# Fitting a nanobody to a ChrR-like cupin

The starting design is a 117-residue nanobody that sits against a ChrR-like cupin domain-containing protein, using all three CDR loops and part of its framework. Every structure and effect on binding described here comes from computation rather than experiment.

Target sequence: MELNADFNQRAVVHAAQLDWIPSPMPGVERRMLDRVGDEVARATSIVRYAPNSSFSPHVHTGGEEFLVLEGVFQDEQGDFPAGSYIRNPPESKHQPGSELGCTIFVKLWQFDLQDRTHVHIAPYNRSQQNIPERSGVLQTPLFQDDRESVRLERWQPGTIIDYQASGGLELLVLEGQFIEQGETFTQYSWLRLPIGATLSAQAGSTGCYCWVKEGHLRYVDLDQLPGSVPKTRNH

Starting nanobody: QWQLVESGGGLVQAGGSLRLSCTASGFTVSSYPMGWYRQTAGNEREWVAFIQTDGILLYADSVKGRFTISRDNAKNTVYLQMNSLKPEDTAVYYCAAVYPDGESASWGQGTPVTVSS

The predicted pose of the binder on its target:
């Protein structure tokens, strides 16, 4: 399956306008944002777990990164309320569940396969930082390495954004809105910009709070993902 | 490649029984969540019965007490025993193995079940 699979193109999904699609897993529903592959897929989705969900242990062979949007995600390591940011690196294992139900923003098979770094960032042990060269923007760093950075950004009302991300850029709106290329992005609207693109946006009258990832599109290697890469035509 | 082959569908009178079989190749049925799903014309495919890797069983409310999912690891096969069949159970029944991402599955071709009144 391929969805928004051309990483050289701007991609947009207004996820709140999508119907929830049942997952093959009972009690799980999804709104897909991008996907390359079938049985092994590079995927970005919003996923909703019904109340009282509990699943058998499984391995994240290609790694799993997620932000809890609503409710409480649970595994044997604890409870992760809304705002929690988690990285489960390749070959990690856990047993997920959600007694109260939850909604997560999740990215699969987007790690360096040698990465073994676990990350758990709680929603209430964070500091906002001014960015000296970006007036009207506060950031909360979540993760950074040689390949990518992940952060939360809060844009004050009316703030004009003119930002070049040389390694690509990906945003999910959490609160408020922004306008980019004449298009309005509201809660759970998703934007991906290719390598070398400039984000030219303006925060709405109530500002914008968003999840931001950059640099990672330099490392998209679709040839290494069995079944996730558009296949060469047979002759 | 993962392959799933369903069998055992057919025509049965209301109140009757059928047993569906799903034989897997390319993977071990105990290593992945496995399920039975059904689809009627013009509707989305819905789950019916589900077996997790640790053996936990789930059933849709419409089939609880009538259907039983089971797994035979030696035959690499998952079964659906359908008892007390109703006309509302008429559908194409699919077997699926859920991929590790939990968002997609490998599907069989389906086996039709018709329950006549």
């Amino acid at each position: 399956m391929e969805l928004n699979a051309d990483f050289n193109q701007r991609a947009v999904v207004h996820a709140a306008q999508l119907d929830w699609i049942p997952s093959p897993m009972p009690g799980v529903e999804r709104r897909m944002l991008d996907r390359v592959g079938d049985e092994v897929a590079r995927a970005t989705s919003i996923v909703r777990y019904a109340p009282n969900s509990s699943f058998s242990p499984h391995v994240h062979t290609g790694g799993e990164e997620f932000l809890v949007l609503e409710g409480v995600f649970q595994d044997e390591q604890g409870d992760f309320p809304a705002g929690s940011y988690i990285r489960n690196p390749p070959e990690s294992k856990h047993q997920p569940g959600s007694e109260l139900g939850c909604t997560i923003f999740v990215k699969l098979w987007q790690f360096d396969l040698q990465d073994r770094t676990h990350v758990h960032i709680a929603p209430y042990n964070r500091s906002q930082q001014n960015i000296p060269e970006r007036s009207g923007v506060l950031q909360t760093p979540l993760f950074q390495d040689d390949r990518e950075s992940v952060r939360l950004e809060r844009w004050q009302p009316g703030t004009i954004i003119d930002y070049q991300a040389s390694g690509g850029l990906e945003l999910l709106v959490l609160e408020g809105q922004f306008i980019e290329q004449g298009e309005t992005f509201t809660q759970y609207s998703w934007l991906r910009l290719p390598i070398g693109a400039t984000l030219s946006a303006q925060a709405g009258s109530t500002g914008c709070y968003c999840w931001v990832k950059e640099g990672h599109l330099r490392y998209v290697d679709l040839d290494q993902l069995p079944g996730s890469v558009p296949k060469t035509r047979n002759h | 490649q993962w392959q799933l082959v369903e069998s055992g569908g057919g025509l049965v009178q209301a109140g009757g029984s059928l047993r569906l079989s799903c034989t897997a190749s390319g993977f071990t049925v105990s290593s992945y969540p496995m399920g039975w799903y059904r689809q009627t014309a013009g509707n989305e495919r819905e789950w019916v019965a589900f077996i997790q890797t640790d053996g936990i069983l789930l059933y849709a409310d419409s089939v609880k007490g009538r259907f039983t999912i089971s797994r035979d690891n030696a035959k690499n096969t998952v079964y659906l025993q359908m008892n007390s069949l109703k006309p509302e159970d008429t559908a194409v029944y699919y077997c699926a193995a859920v991929y590790p991402d939990g968002e997609s599955a490998s599907w069989g071709q389906g086996t039709p079940v018709t329950v006549s009144s």

Residues are numbered sequentially along each chain, not by an antibody scheme. The binder's P33, Y37, W47, F50, L58, V98 and A105 cradle a target loop formed by P24, M25 and P26. Nearby, CDR2 hydrogen-bonds to the target's S54 and S56, while CDR3 reaches a charged patch of the target made of R30, R35, D38 and E39.

## Around the proline loop and the charged patch

Trial 1 makes two replacements in the binder, F50Y and D101N. F50 rests against the target's M25 and P26, while D101 forms a salt bridge with its R35 and touches its L108. Predicted affinity decreases sharply, and no reliable binding pose emerges. A hydroxyl in a nonpolar contact or the loss of a charge could be responsible, but the pair cannot be separated.

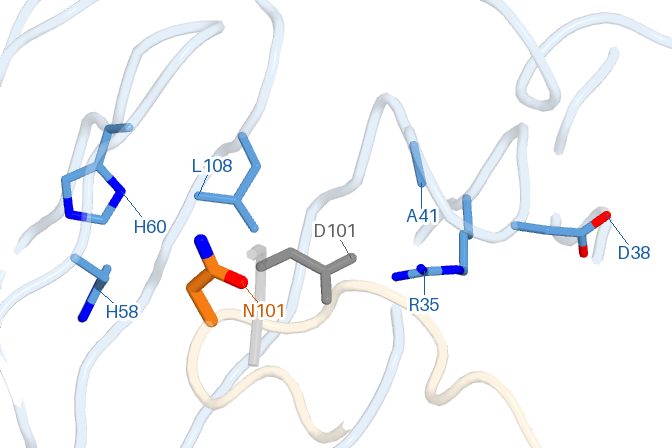
D101N laid onto the earlier design's pose, with the old side chain gray, the new one orange, and target residues including R35 and L108 blue. These views use one predicted model apiece and draw its polar contacts as dashes; the description keeps to bonds found in a majority of the models.

Trial 2 returns to the starting design with P33D and S106R. P33 lies against the target's M25, and S106 has no steady partner. The modelled interaction gets stronger, making this the running best. D33 hydrogen-bonds to the target's S56 and pairs with its R233, while R106 forms a salt bridge with its E39.

The pose also shifts: the binder's Y99 and E103 gain polar contacts, F50 leaves the target's M25, and Q52 loses its bonds to the target's S56. Matching charges at two separate sites probably explains the gain, though neither replacement can claim it alone.

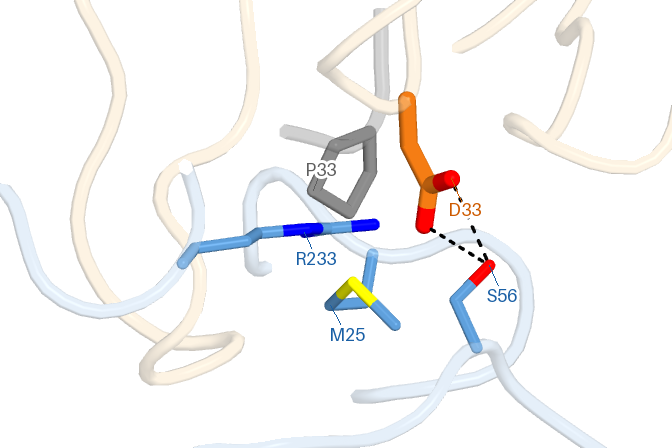
P33D beside the target's M25, S56 and R233.

## The CDR loops along the target's S54 to H60 stretch

Trial 3 combines T53E and D101Q. Both old residues now make only glancing contacts, T53 with the target's S56 and R233, and D101 with its H58, V59 and H60. The pair is predicted to be deleterious. In a shifted pose, the longer side chains brush the target without gripping it, and the contacts offer no clear explanation for the loss.

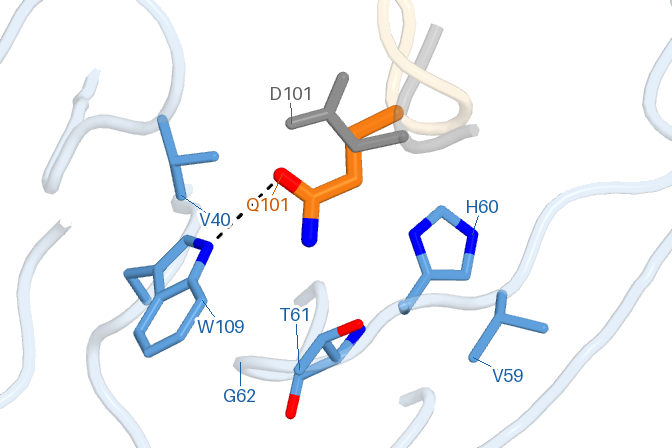
D101Q among target residues including V59, H60 and W109.

Trial 4 tries Q52W, replacing a glutamine that hydrogen-bonds to the backbone of the target's S54. The modelled interaction gets much weaker, and the nanobody's placement becomes uncertain. A rigid, bulky ring may fit poorly where a flexible polar chain reaches the backbone.

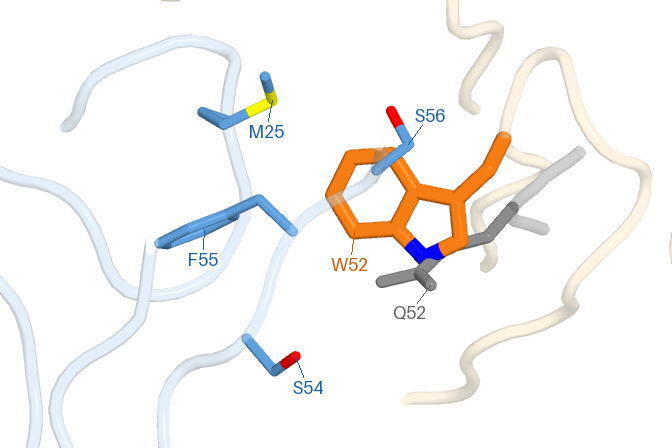
Q52W near the target's S54, F55 and S56.

In trial 5, D101T comes with S104I. D101 skims the target's H58 to H60, and S104 hydrogen-bonds to the backbone of its E39. Together they are predicted to be very harmful, leaving no dependable pose. Isoleucine's side chain cannot make serine's hydrogen bond, which may contribute alongside the loss of aspartate.

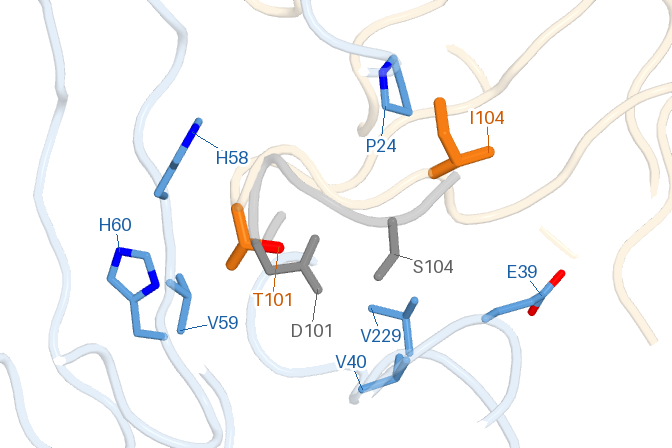
D101T and S104I laid onto the earlier design's pose, near the target's E39, H58 and H60.

Trial 6 makes Q52M, again changing the residue bonded to the target's S54 backbone. Predicted affinity decreases steeply, with no convincing pose. Methionine is close to glutamine in size, suggesting that this position needs a polar tip and that bulk is not the whole story.

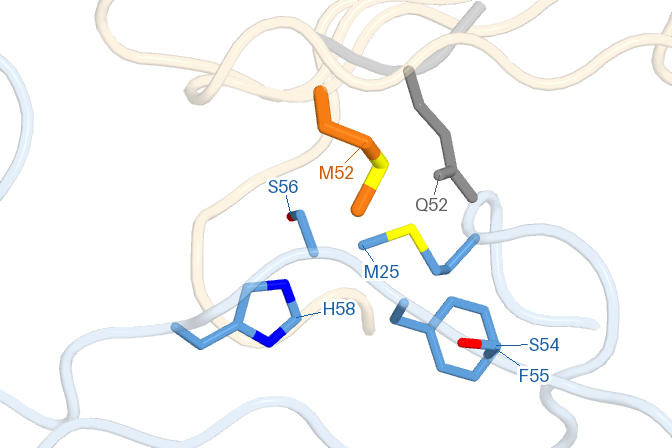
Q52M with the target's S54, F55, S56 and H58.

Trial 7 introduces D33T where aspartate engages the target's S56 and R233. This is predicted to be strongly deleterious, and the complex cannot be placed with confidence. Threonine can hydrogen-bond, but it lacks the charge for a salt bridge, and its branched shape may also fit badly.

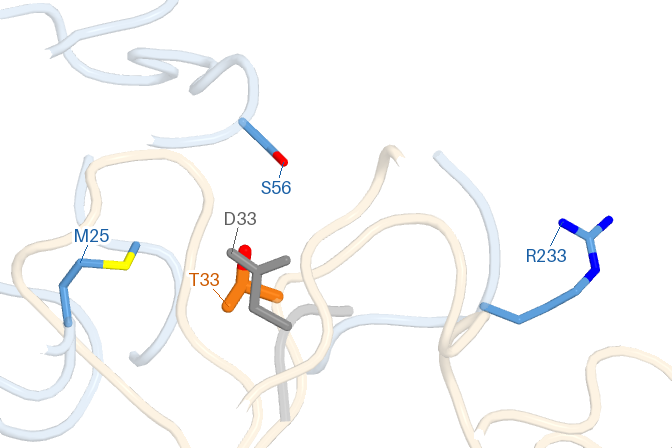
D33T next to the target's M25, S56 and R233.

## CDR3 and its neighbours in CDR1 and CDR2

Trial 8 pairs Y99F with E103K. Y99 hydrogen-bonds to the target's E39 and touches its V40, while E103 forms salt bridges with its R30 and R35. The modelled interaction gets far weaker, with no trustworthy pose. Putting a positive charge beside two arginines is a plausible cause, although the missing tyrosine hydroxyl could matter too.

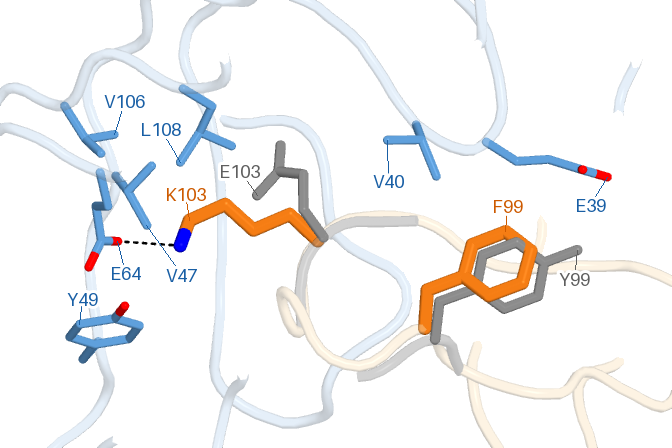
E103K and Y99F with target residues including E39, V40, E64 and L108.

Trial 9 makes D101S alone, shortening a residue that only grazes the target's H58 to H60. Predicted affinity decreases. Serine stays lightly in touch with the target's H58, and the binder's P100, S104 and W107 even gain packing, so the contacts do not explain the result. Aspartate may help through loop shape or longer-range attraction.

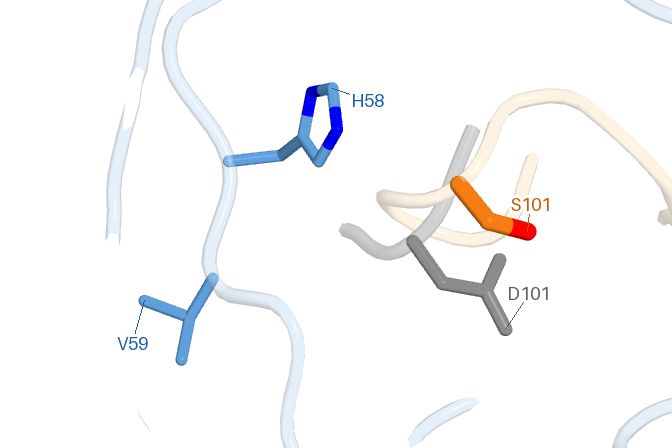
D101S beside the target's H58 and V59.

Trial 10 brings in D33E and V98Y. D33 links the target's S56 and R233, and V98 nestles against its P24 and M25. The combination is predicted to be highly harmful, and no clear pose results. Glutamate preserves the charge, so its extra length, crowding by tyrosine, or both may be at fault.

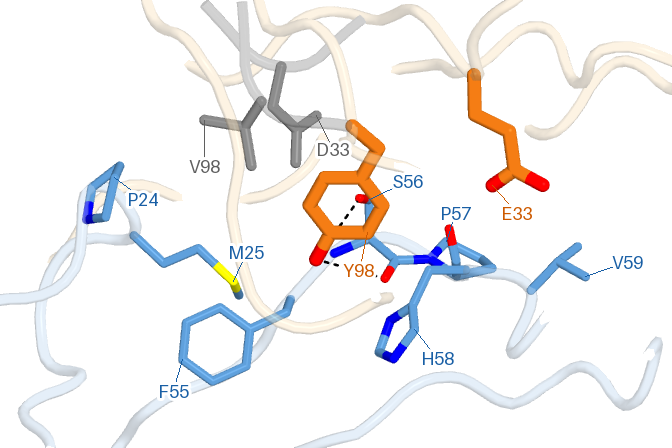
V98Y and D33E near the target's P24, M25, F55 and S56.

Trial 11, D33N, swaps the acid facing the target's S56 and R233 for an amide of similar shape. The modelled interaction gets weaker. N33 loses both partners and settles against the target's M25, while the binder's F50 and Q52 recover their starting contacts. Together with D33T, this suggests that the negative charge matters here.

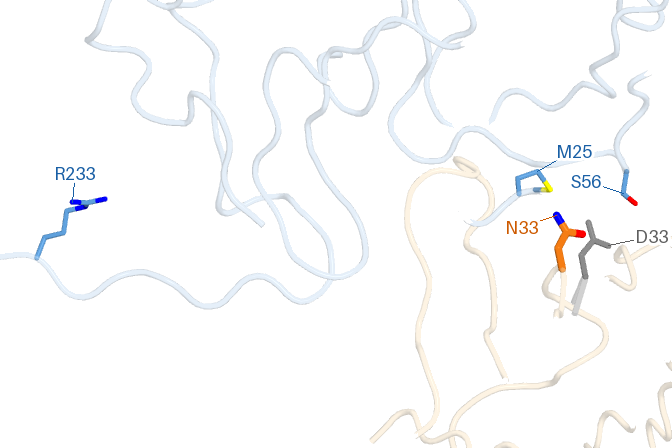
D33N with the target's M25, S56 and R233.

Trial 12 puts Q52K at the contact with the target's S54 backbone. Predicted affinity decreases, though less than with tryptophan or methionine. Lysine keeps the hydrogen bond, which may limit the damage, but its charge or length apparently suits the site less well than glutamine. The running best is still the design from trial 2.

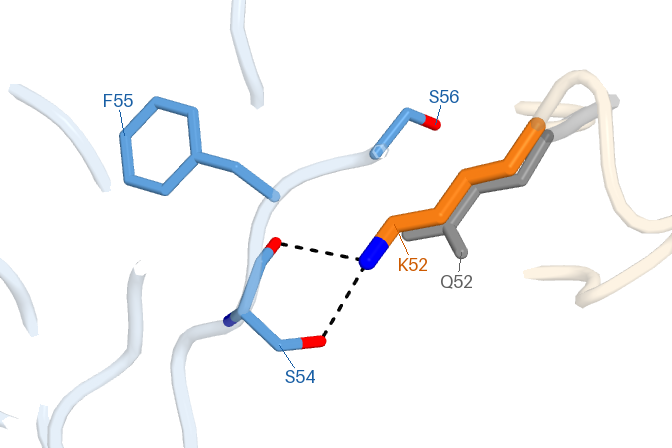
Q52K alongside the target's S54, F55 and S56.

## CDR3 between the charged patch and the target's V59

Trial 13 combines E103D and S104N. E103 pairs with the target's R30 and R35 and touches its L108, while S104 bonds to its E39 backbone. The pair is predicted to be beneficial and joins the running best. D103 keeps both salt bridges, and its backbone now hydrogen-bonds to the target's R30. N104 reaches the backbones of both D38 and E39 on the target. The gain probably reflects added hydrogen bonding with the charge pairing preserved, though each replacement's share is unknown.

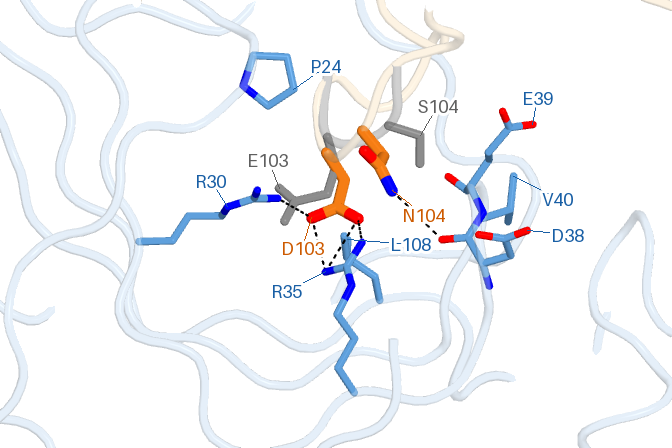
E103D and S104N among the target's R30, R35, D38 and E39.

Trial 14 applies N104S and R106Q. N104 bonds to the target's D38 and E39 backbones, and R106 pairs with the charge of that same E39. Predicted affinity decreases. Serine retains only the E39 backbone bond, and glutamine scarcely reaches the target, so a looser hold on this acidic loop is the likely cause.

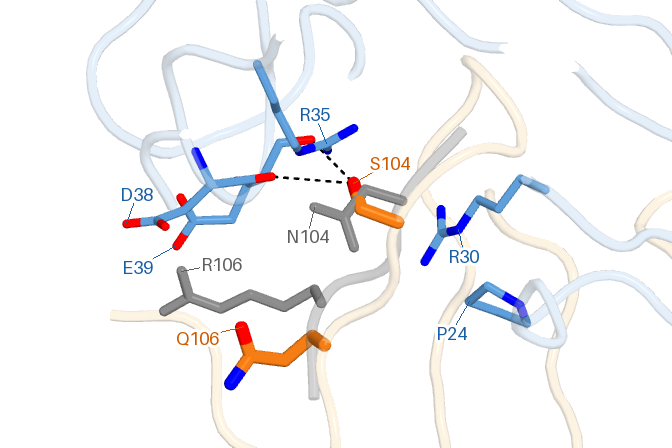
N104S and R106Q near the target's R35, D38 and E39.

Trial 15 tries D101F. In the running best, D101 makes a backbone-to-backbone hydrogen bond with the target's V59. The modelled interaction gets much weaker. The ring lodges against the target's Y49, H58, H60 and P96, but the backbone bond disappears, as does packing between the binder's P100 and the target's V59. Accommodating the ring seems to cost more than its contacts return.

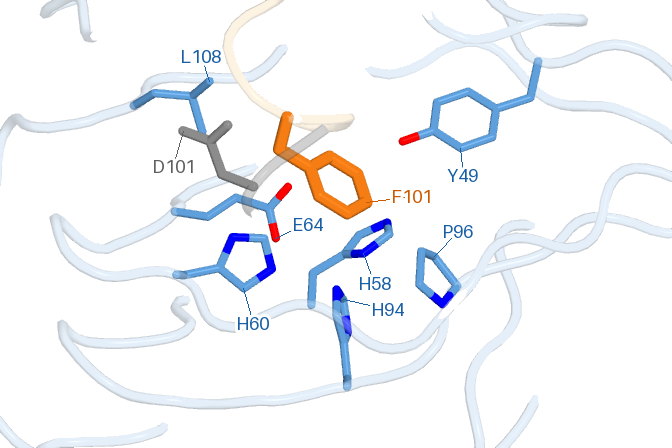
D101F amid the target's Y49, H58, H60 and P96.

## The CDR2 flank and the CDR3 loop

Trial 16 makes L58K, where leucine leans on the target's P26. Predicted affinity increases, and the replacement is carried forward. Lysine preserves that contact and adds a hydrogen bond to the target's S54 backbone, probably because it combines a nonpolar stem with a polar tip. Elsewhere, the binder's W2 and Y99 gain contact with the target's V229, and the binder's P100 with the target's R233, which may also help.

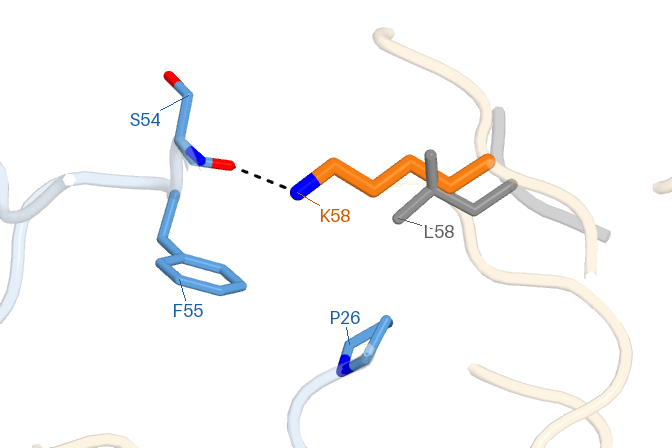
L58K beside the target's P26, S54 and F55.

Trial 17 pairs P100S with R106S. P100 touches the target's R233 and shares a backbone hydrogen bond with its V59, while R106 forms the salt bridge to its E39. The change is predicted to be harmful. S100 keeps the backbone bond but loses the packing, and S106 has no lasting partner. Those losses, perhaps with a floppier loop, could explain the decline.

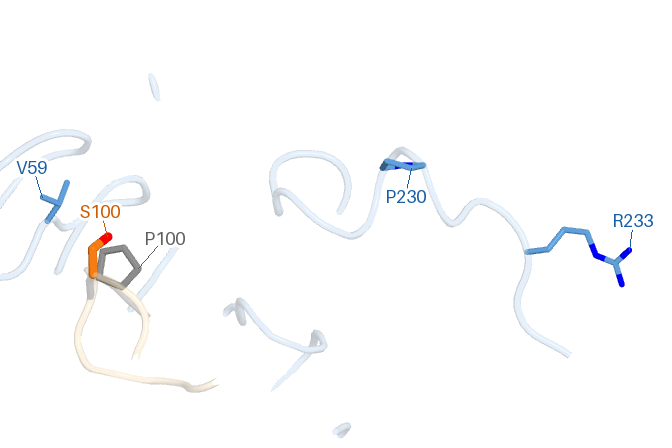
P100S near the target's V59, P230 and R233.

## What this target wants

The best design overall comes from trial 16 and carries P33D, L58K, E103D, S104N and S106R. Its predicted affinity is far higher than the starting design's, with moderate confidence in the modelled interface.

Final nanobody: QWQLVESGGGLVQAGGSLRLSCTASGFTVSSYDMGWYRQTAGNEREWVAFIQTDGILKYADSVKGRFTISRDNAKNTVYLQMNSLKPEDTAVYYCAAVYPDGDNARWGQGTPVTVSS

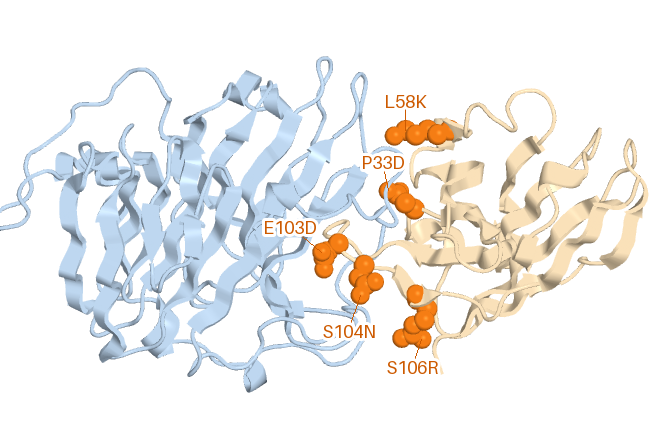
The whole final complex, with the target pale blue, the binder pale orange and side chains that differ from the start shown as orange spheres.

The predictions favor complementary charges on the binder: aspartate at 33 for the target's R233, an acid at 103 for its R30 and R35, and arginine at 106 for its E39. The evidence is most direct at 33, since 103 and 106 change only alongside other positions. They also favor polar side chains that reach the target's backbone, with the binder's Q52 and K58 meeting S54, and its N104 meeting E39.

The binder's Y37, W47, F50, V98 and A105 keep a largely nonpolar cradle around the target's P24 and P26, though none is varied alone. In CDR3, Y99 and P100 remain in contact, and D101 is preferred to both replacements tried singly, despite its sparse contacts.

The predictions argue against hydrophobic side chains at binder position 52, an aromatic ring at 101 and loss of charge at 33, and probably against a positive charge at 103. Polar groups placed within reach of a partner fare better here than added bulk.